Q: The target is a putative bacterial oxidoreductase, possibly one domain of a longer protein: MSQPLSFVVLGATGGIGSELCRRLAAKGARLTIGGRNESKLAELAAELRAHAYVVDATQGDQVDRLFDEAIRVNGVIHGVAHCVGSLLLKPAHLTSDAEWSATLETNLTSAFFTVRAAARTMMRLGDL
The binder is a nanobody, numbered straight along its chain: EVQLVESGGGLVQAGGSLRLSCVASGITLGNGMMAWYRQPPGNERDWVATISRNTKVYADSVKGRFTVSRDNAKNTLYLQMNSLEPEDTATYYCWDNPNNIWGQGTLVTVSS

Modelled complex:
């Protein structure tokens, strides 16, 4: 088995996120996982022996702290997976401004926060 | 120096009870995720229980018999083990998730 790679996974307790975490761990990766559901996160972290932090990915400071924790524990980040998302299954004419804004926050703004935290972290580490 | 030290293991008859302790030094335990694992003789280390800020989760094999808790004033994680069975025989380890630190283990032997 080659050297362990370090990954950060947001949305780790969802269907796609948890399956990705299991596949990465099976390849020997060191994981820092974040998610909103504390009990599911605790179970996944225990299963995979992953470093875990409860994170609302729509909160930029919480995302930043997750990346800080990943560096503190693992020293390096080789990859990042953003598995945060939700579906709004409503006809457009019945969708409120608030529902639309929440959809954008979950599906778009959270991804920006992940990309921003990853970029800031990689610049500090000199990873080009 | 950060250490986790388990204690409270020993020999007990089936149906009996033991309380394991895991004392942390060099760090202050808070609301961070901590867990108990066990390694039966000749087998892989298996998950037993996890405690985090607002939740406790257990492996199916120990639900209803084992209880995880912690006392932050004593900087200690506990595992209360009741209705012990021979299959519970293992070396028990505590794990501190935030720092990725393991204890050295305490042996529990359950005789029939």
């Amino acid at each position: 088995m080659s050297q362990p790679l370090s990954f950060v996974v947001l949305g780790a307790t969802g269907g796609i996120g948890s399956e990705l975490c299991r596949r990465l761990a099976a390849k020997g990766a060191r994981l820092t996982i974040g998610g909103r559901n504390e009990s599911k996160l605790a179970e996944l972290a225990a299963e995979l022996r992953a470093h875990a932090y409860v994170v609302d990915a729509t909160q930029g400071d919480q995302v930043d702290r997750l990346f800080d924790e990943a560096i503190r524990v693992n020293g390096v980040i080789h990859g990042v997976a953003h598995c945060v998302g939700s579906l709004l299954l409503k006809p457009a004419h019945l969708t409120s401004d608030a529902e639309w804004s929440a959809t954008l926050e979950t599906n778009l703004t959270s991804a920006f926060f992940t990309v921003r935290a990853a970029a800031r972290t990689m610049m500090r580490l000199g990873d080009l | 120096e950060v250490q986790l030290v388990e204690s409270g293991g020993g020999l007990v008859q089936a149906g009996g009870s033991l309380r394991l302790s895991c004392v942390a030094s060099g760090i202050t335990l808070g609301n961070g995720m901590m867990a108990w694992y066990r390694q039966p003789p000749g087998n892989e280390r298996d998950w037993v229980a996890t405690i985090s800020r607002n939740t406790k989760v257990y492996a199916d094999s120990v639900k209803g018999r084992f209880t995880v808790s912690r006392d932050n004033a004593k900087n200690t994680l506990y595992l209360q083990m009741n209705s012990l069975e021979p299959e519970d025989t293992a070396t028990y380890y505590c794990w501190d998730n935030p720092n990725n630190i393991w204890g050295q283990g305490t042996l529990v032997t359950v005789s029939s």
How does the starting design sit?

A: It covers a helix of the target, E38 to A46, together with the neighboring R49 to A52 stretch and R72 on another helix. The structures are models, and the verdicts on binding reflect predicted interface quality, with no experiment behind them.

In CDR1, the binder's M33 rests on the target's A42, A45 and A52. In CDR2, S52, R53 and N54 all hydrogen-bond to the target's E38, while T55 and V57 lie along the same helix. In CDR3, N97 bonds to the A50–A52 stretch, and P98 and N99 reach R72. The framework helps too: Y37 and W47 sit against A46, R45 bonds to R49 through its backbone, and W95 and W102 cover R49.

Q: Start in CDR3. Tell me whether the N97Y variant gains or loses affinity for the target.

A: It is predicted to lose affinity, by a large margin. N97's side chain bonds to the backbone of the target's A50 and A52 and to H51. With tyrosine there, the model no longer settles on a trustworthy pose. A likely reason is that tyrosine lacks the compact amide and is much bulkier. The starting design remains the current lead.

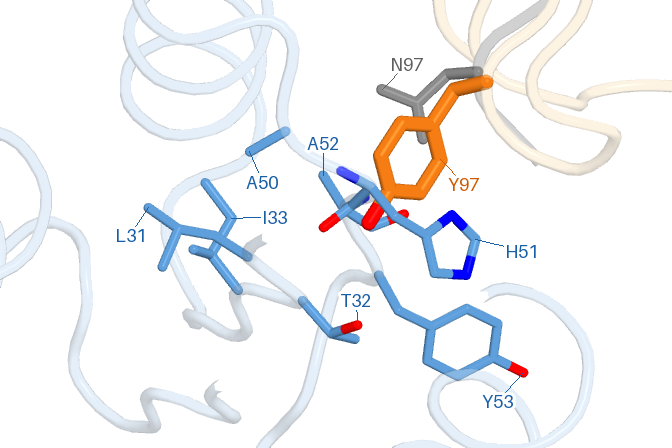
N97Y laid onto the earlier design's pose, near the target's A50, H51 and A52, with the old side chain gray, the new one orange and the target's residues blue. These views use one predicted model apiece and draw its polar contacts as dashes; the discussion ignores those that don't recur across predictions.

Q: How does P98Y, one position along, change affinity for the target?

A: It probably lowers it a great deal. P98 meets the target through its backbone, which hydrogen-bonds to R72. The tyrosine variant gives no dependable pose, so that bond can't be counted on. Perhaps the loop needs proline's stiffness to present its backbone; the contacts alone don't prove it. P98 stays.

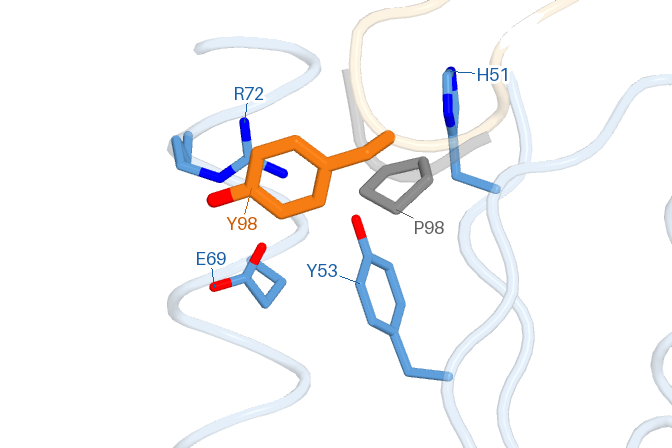
P98Y beside the target's H51, Y53, E69 and R72.

Q: Now CDR2. Is the N54P variant a stronger binder than the current lead?

A: No, it is predicted to be far weaker. N54's backbone hydrogen-bonds to the target's E38, and with proline the modelled placement becomes unreliable. Proline removes the amide side chain and also takes away the backbone hydrogen, so this variant can't say which loss matters more. The lead is unchanged.

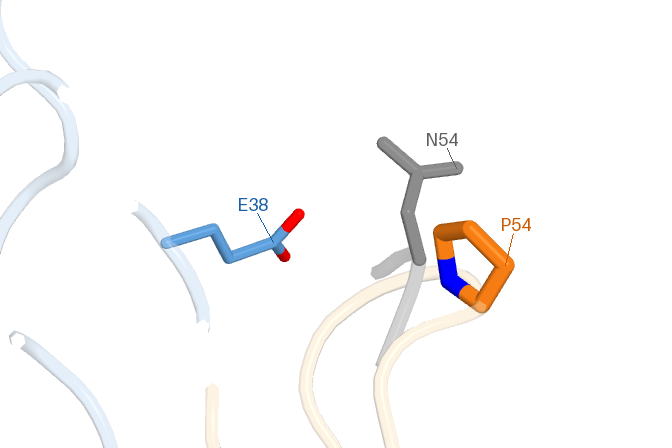
N54P facing the target's E38.

Q: Does V57T, at the end of the same loop, weaken the interaction between the binder and the target?

A: Yes, the prediction is that it weakens it severely. V57 packs against the target's S39 and E43, and the threonine variant has no pose worth trusting. The two side chains are nearly the same size, so the suspect is the hydroxyl replacing a nonpolar methyl. Even so, the contacts don't explain so large a drop. Valine stays.

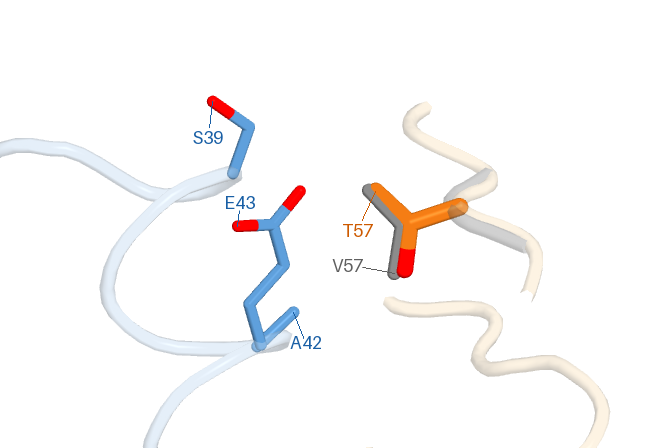
V57T laid onto the earlier design's pose, near the target's S39, A42 and E43.

Q: Back to CDR3 with something smaller than tyrosine. Tell me whether the N97T variant gains or loses affinity for the target.

A: It loses affinity, again heavily, according to the prediction. Threonine is small and can still hydrogen-bond, yet the model finds no convincing arrangement for it against A50, H51 and A52. Bulk therefore can't be the whole story at 97. What tyrosine and threonine share is the absence of asparagine's amide, which probably makes several of the original bonds. N97 is kept.

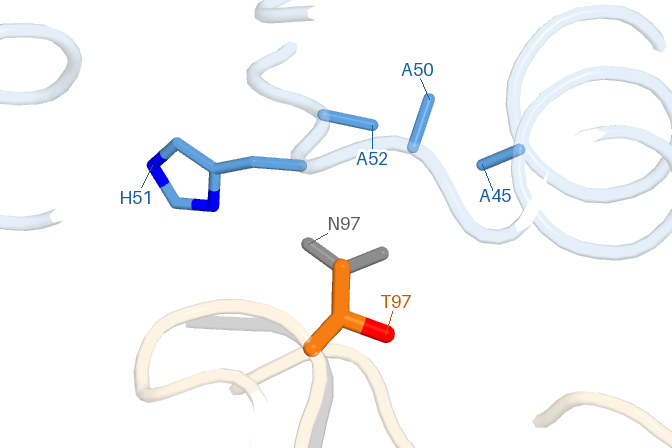
N97T laid onto the earlier design's pose, near the target's A45, A50, H51 and A52.

Q: How does N54A change affinity for the target?

A: It probably lowers it sharply. Alanine, unlike proline, leaves an ordinary backbone that could still bond to the target's E38, but the pose is no longer dependable. The loss common to both variants is the polar amide side chain, which may help hold the loop in shape. That is only an inference, since the side chain itself makes no listed contact here. N54 stays in the lead.

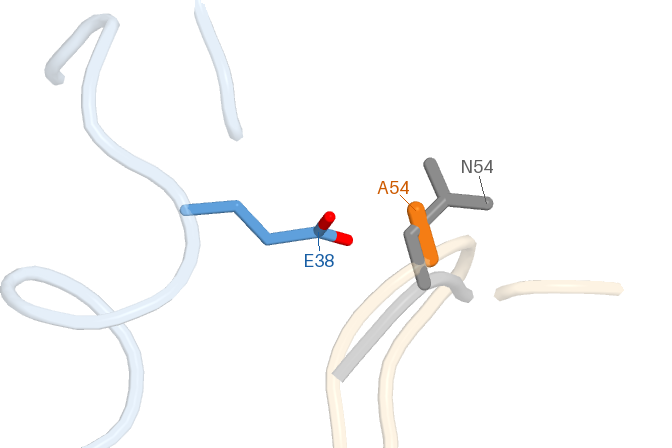
N54A facing the target's E38.

Q: The target's R72 is positively charged. Is the P98D variant, which puts a negative charge nearby, a stronger binder than the current lead?

A: No, much weaker by prediction. Opposite charges should attract, but here the model can't place the binder with any assurance, and the backbone bond from position 98 to R72 is no longer secure. As with tyrosine, the edit gives up proline's rigidity, which may count for more than a new charge. Proline is retained.

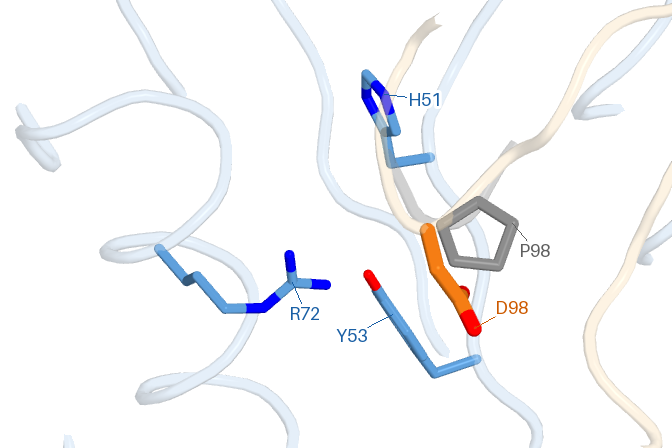
P98D beside the target's H51, Y53 and R72.

Q: Does P98L, a nonpolar swap, weaken the interaction between the binder and the target?

A: Yes, it is expected to weaken it, though less drastically than tyrosine or aspartate. Leucine's backbone keeps the hydrogen bond to the target's R72, and the pose holds. Elsewhere, the binder's R45 now lies close to the target's R49, and two positive charges repel. That may contribute, as may the lost stiffness of proline. The lead stands.

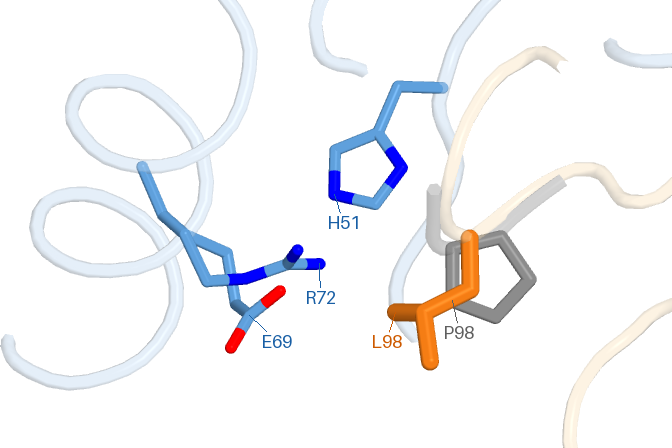
P98L beside the target's H51, E69 and R72.

Q: Turn to CDR1. Tell me whether the M33F variant gains or loses affinity for the target.

A: It gains affinity, by prediction. M33 packs on the target's A42, A45 and A52; F33 keeps A42 and A52, gives up A45, and adds E38 and L41. A broad, nonpolar ring plausibly suits this largely greasy patch of small alanines and a leucine. M33F is carried forward, so the current lead now has F33.

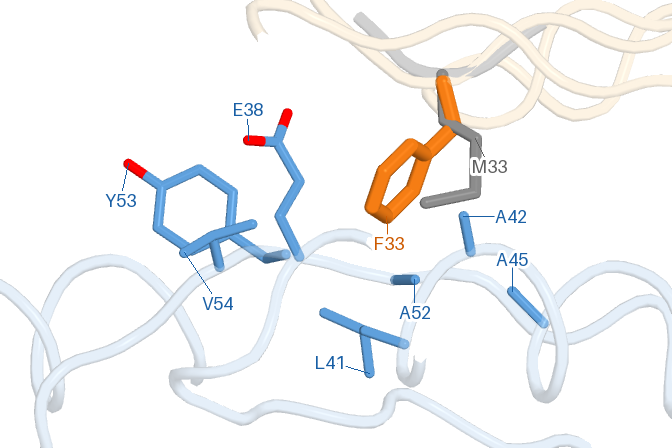
M33F over the target's E38, L41, A42, A45, A52, Y53 and V54.

Q: How does F33I, nonpolar but without the ring, change affinity for the target?

A: It probably lowers it substantially. F33 spreads over E38, L41, A42 and A52, and with isoleucine the model loses its grip on how the two proteins fit. Isoleucine is greasy but smaller than phenylalanine, so it may fill the patch poorly. The lead keeps F33.

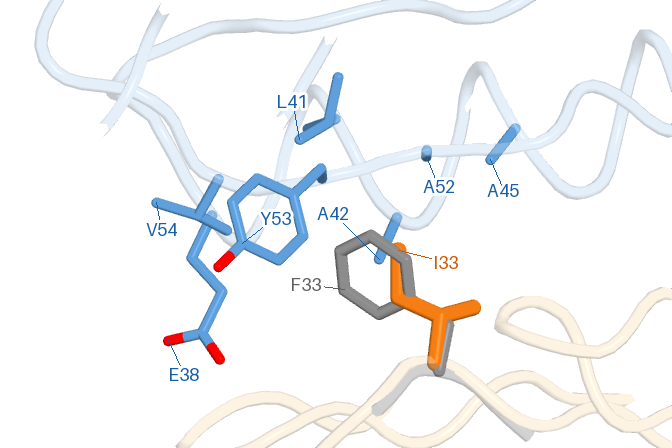
F33I over the target's E38, L41, A42, A45, A52, Y53 and V54.

Q: Is the F33N variant a stronger binder than the current lead?

A: No, it is predicted to be far weaker. Asparagine is both small and polar, and no reliable pose emerges. Placing an amide against the target's L41, A42 and A52 probably costs it water contacts without giving it good partners, and the ring's packing goes too. F33 remains.

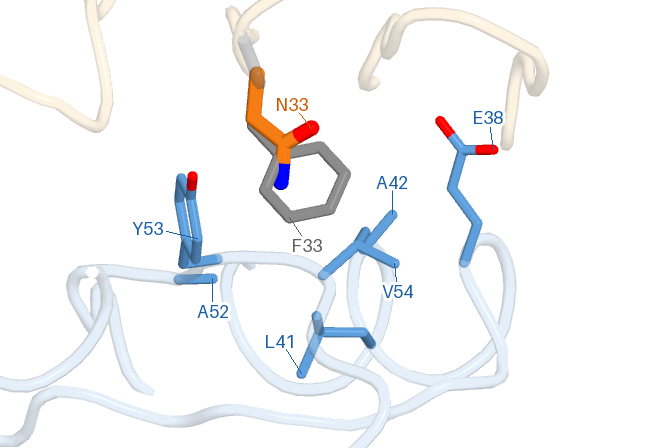
F33N laid onto the earlier design's pose, over the target's E38, L41, A42, A52, Y53 and V54.

Q: Does T55H, in CDR2, weaken the interaction between the binder and the target?

A: Yes, the interaction is predicted to weaken, but not to collapse. H55 still packs on the target's E38 and S39, as T55 does. The changes lie around it: T50 loses A42, V57 loses S39 and N97 loses its hydrogen bond to H51, while F33 gains A45. The bulkier ring may push the loop slightly out of place. T55 stays for now.

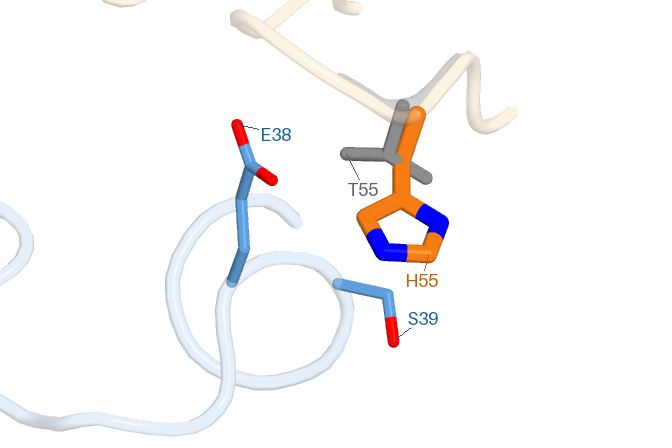
T55H beside the target's E38 and S39.

Q: Tell me whether the N97I variant gains or loses affinity for the target.

A: It loses affinity, and the predicted loss is large. Isoleucine can't hydrogen-bond through its side chain, so the bonds to the backbone of A50 and A52 have no replacement, and the modelled pose can't be relied on. This fits the earlier results with tyrosine and threonine: none of the three carries the amide. N97 is kept.

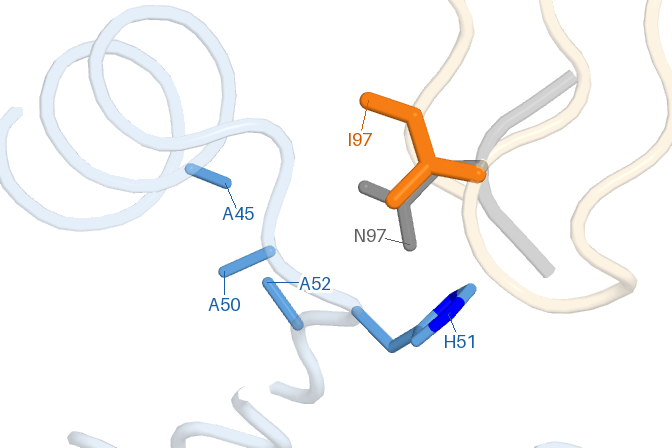
N97I near the target's A45, A50, H51 and A52.

Q: How does T55V change affinity for the target?

A: It probably raises it. V55 packs on the target's E38, though its contact with S39 drops out, and the neighboring N54 now packs on E38 as well. Valine is about threonine's size but has no hydroxyl to keep satisfied, which may make it easier to bury against the helix. T55V joins M33F in the current lead.

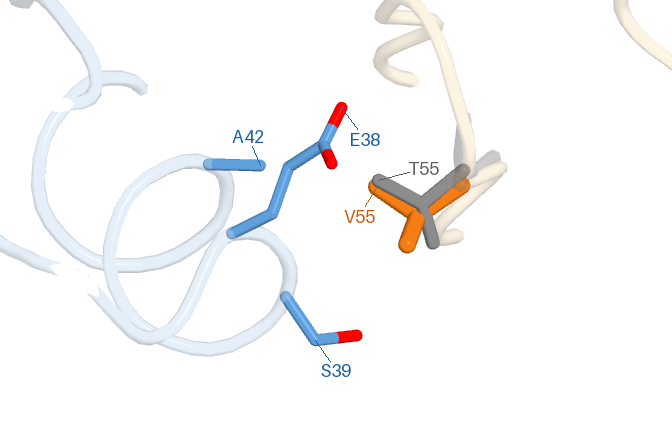
T55V beside the target's E38, S39 and A42.

Q: Is the S52G variant a stronger binder than the current lead?

A: Yes, stronger by prediction, although the contacts don't explain why. S52 hydrogen-bonds to the target's E38 and packs on it; G52 has no side chain and scarcely meets it. N54 also loses a hydrogen bond to E38 and its packing there, and F33 loses V54. Glycine's flexibility might let the loop settle better, but that is a guess. S52G is carried forward with M33F and T55V.

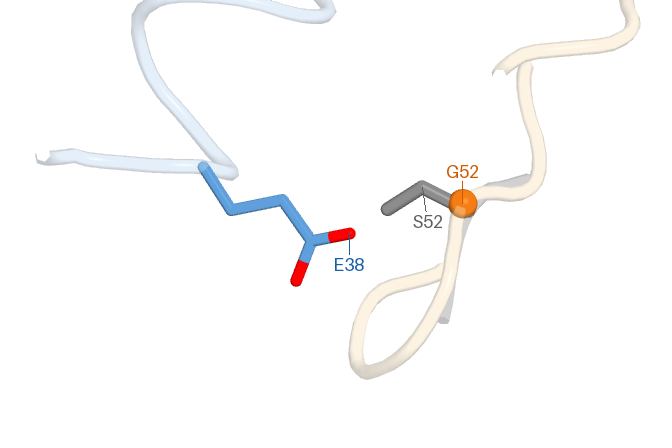
S52G facing the target's E38.

Q: The lead has changed since N97Y first came up. Does N97Y weaken the interaction between the binder and the target in this new setting?

A: Yes, it is again predicted to weaken it severely. In this lead, N97's side chain bonds to the backbone of A50 and A52 and packs on H51. Tyrosine once more leaves the model without a firm pose. The three carried edits don't make room for it, and the missing amide remains the simplest explanation. N97 stays.

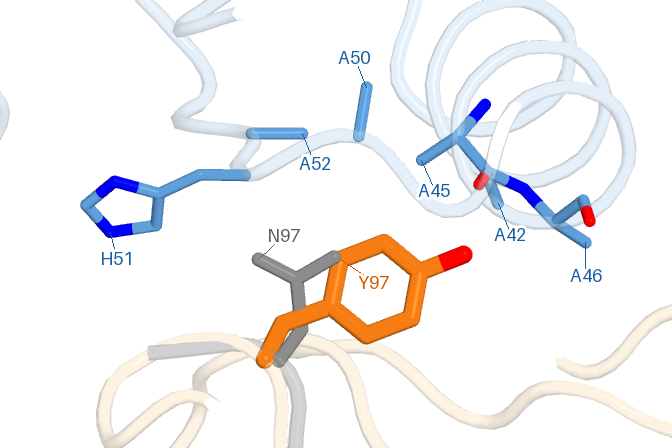
N97Y laid onto the earlier design's pose, near the target's A42, A45, A46, A50, H51 and A52.

Q: Tell me whether the F33H variant, which keeps an aromatic ring, gains or loses affinity for the target.

A: It loses affinity, with a large predicted drop. Histidine's ring is smaller and polar, and the model can't seat it credibly over E38, L41, A42 and A52. An aromatic ring alone is evidently not enough for the prediction; the patch seems to want one that is nonpolar as well. F33 is retained.

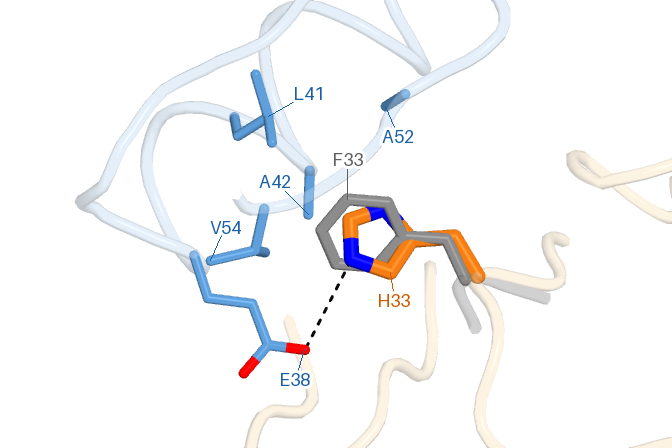
F33H over the target's E38, L41, A42, A52 and V54.

Q: Which design ends up as the best?

A: The one carrying M33F/S52G/T55V, predicted to be far better than the start, with a confident modelled interface: EVQLVESGGGLVQAGGSLRLSCVASGITLGNGFMAWYRQPPGNERDWVATIGRNVKVYADSVKGRFTVSRDNAKNTLYLQMNSLEPEDTATYYCWDNPNNIWGQGTLVTVSS

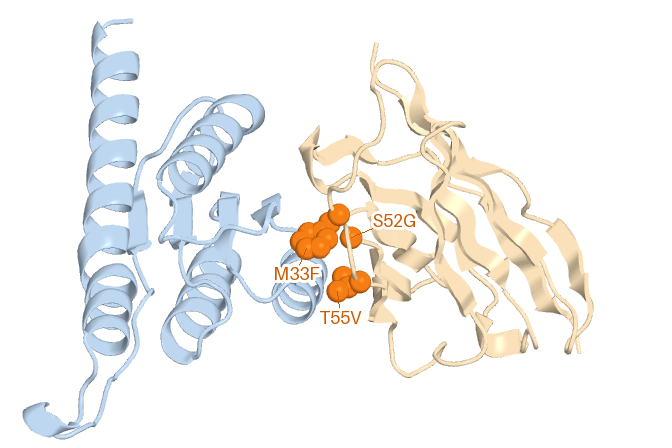
The whole final complex, with the target pale blue, the binder pale orange and the side chains that differ from the start shown as orange spheres.

Q: What does this target want from a binder, then?

A: The predictions favor a large, nonpolar side chain at 33, over L41, A42 and A52. Phenylalanine does better than methionine, while isoleucine, asparagine and histidine all fare badly. At 97 they favor asparagine, whose amide serves the backbone of A50 and A52; tyrosine, threonine and isoleucine all fail there.

Proline is best kept at 98, where its backbone meets H51 and R72 in the final model. Leucine costs less than tyrosine or aspartate, and a negative charge aimed at R72 is no remedy. In CDR2, keep N54 and V57, since even modest replacements are predicted to be costly. Position 55, against E38 and S39, favors small, nonpolar valine over threonine, and bulky histidine is worse. Glycine at 52 is favored too, for reasons the contacts leave open, and it shows that losing a hydrogen bond need not mean a poorer prediction.

The framework contacts of Y37, R45 and W47, along with W95, N99 and W102, persist in the final model. No edit tests them, so their importance is only presumed.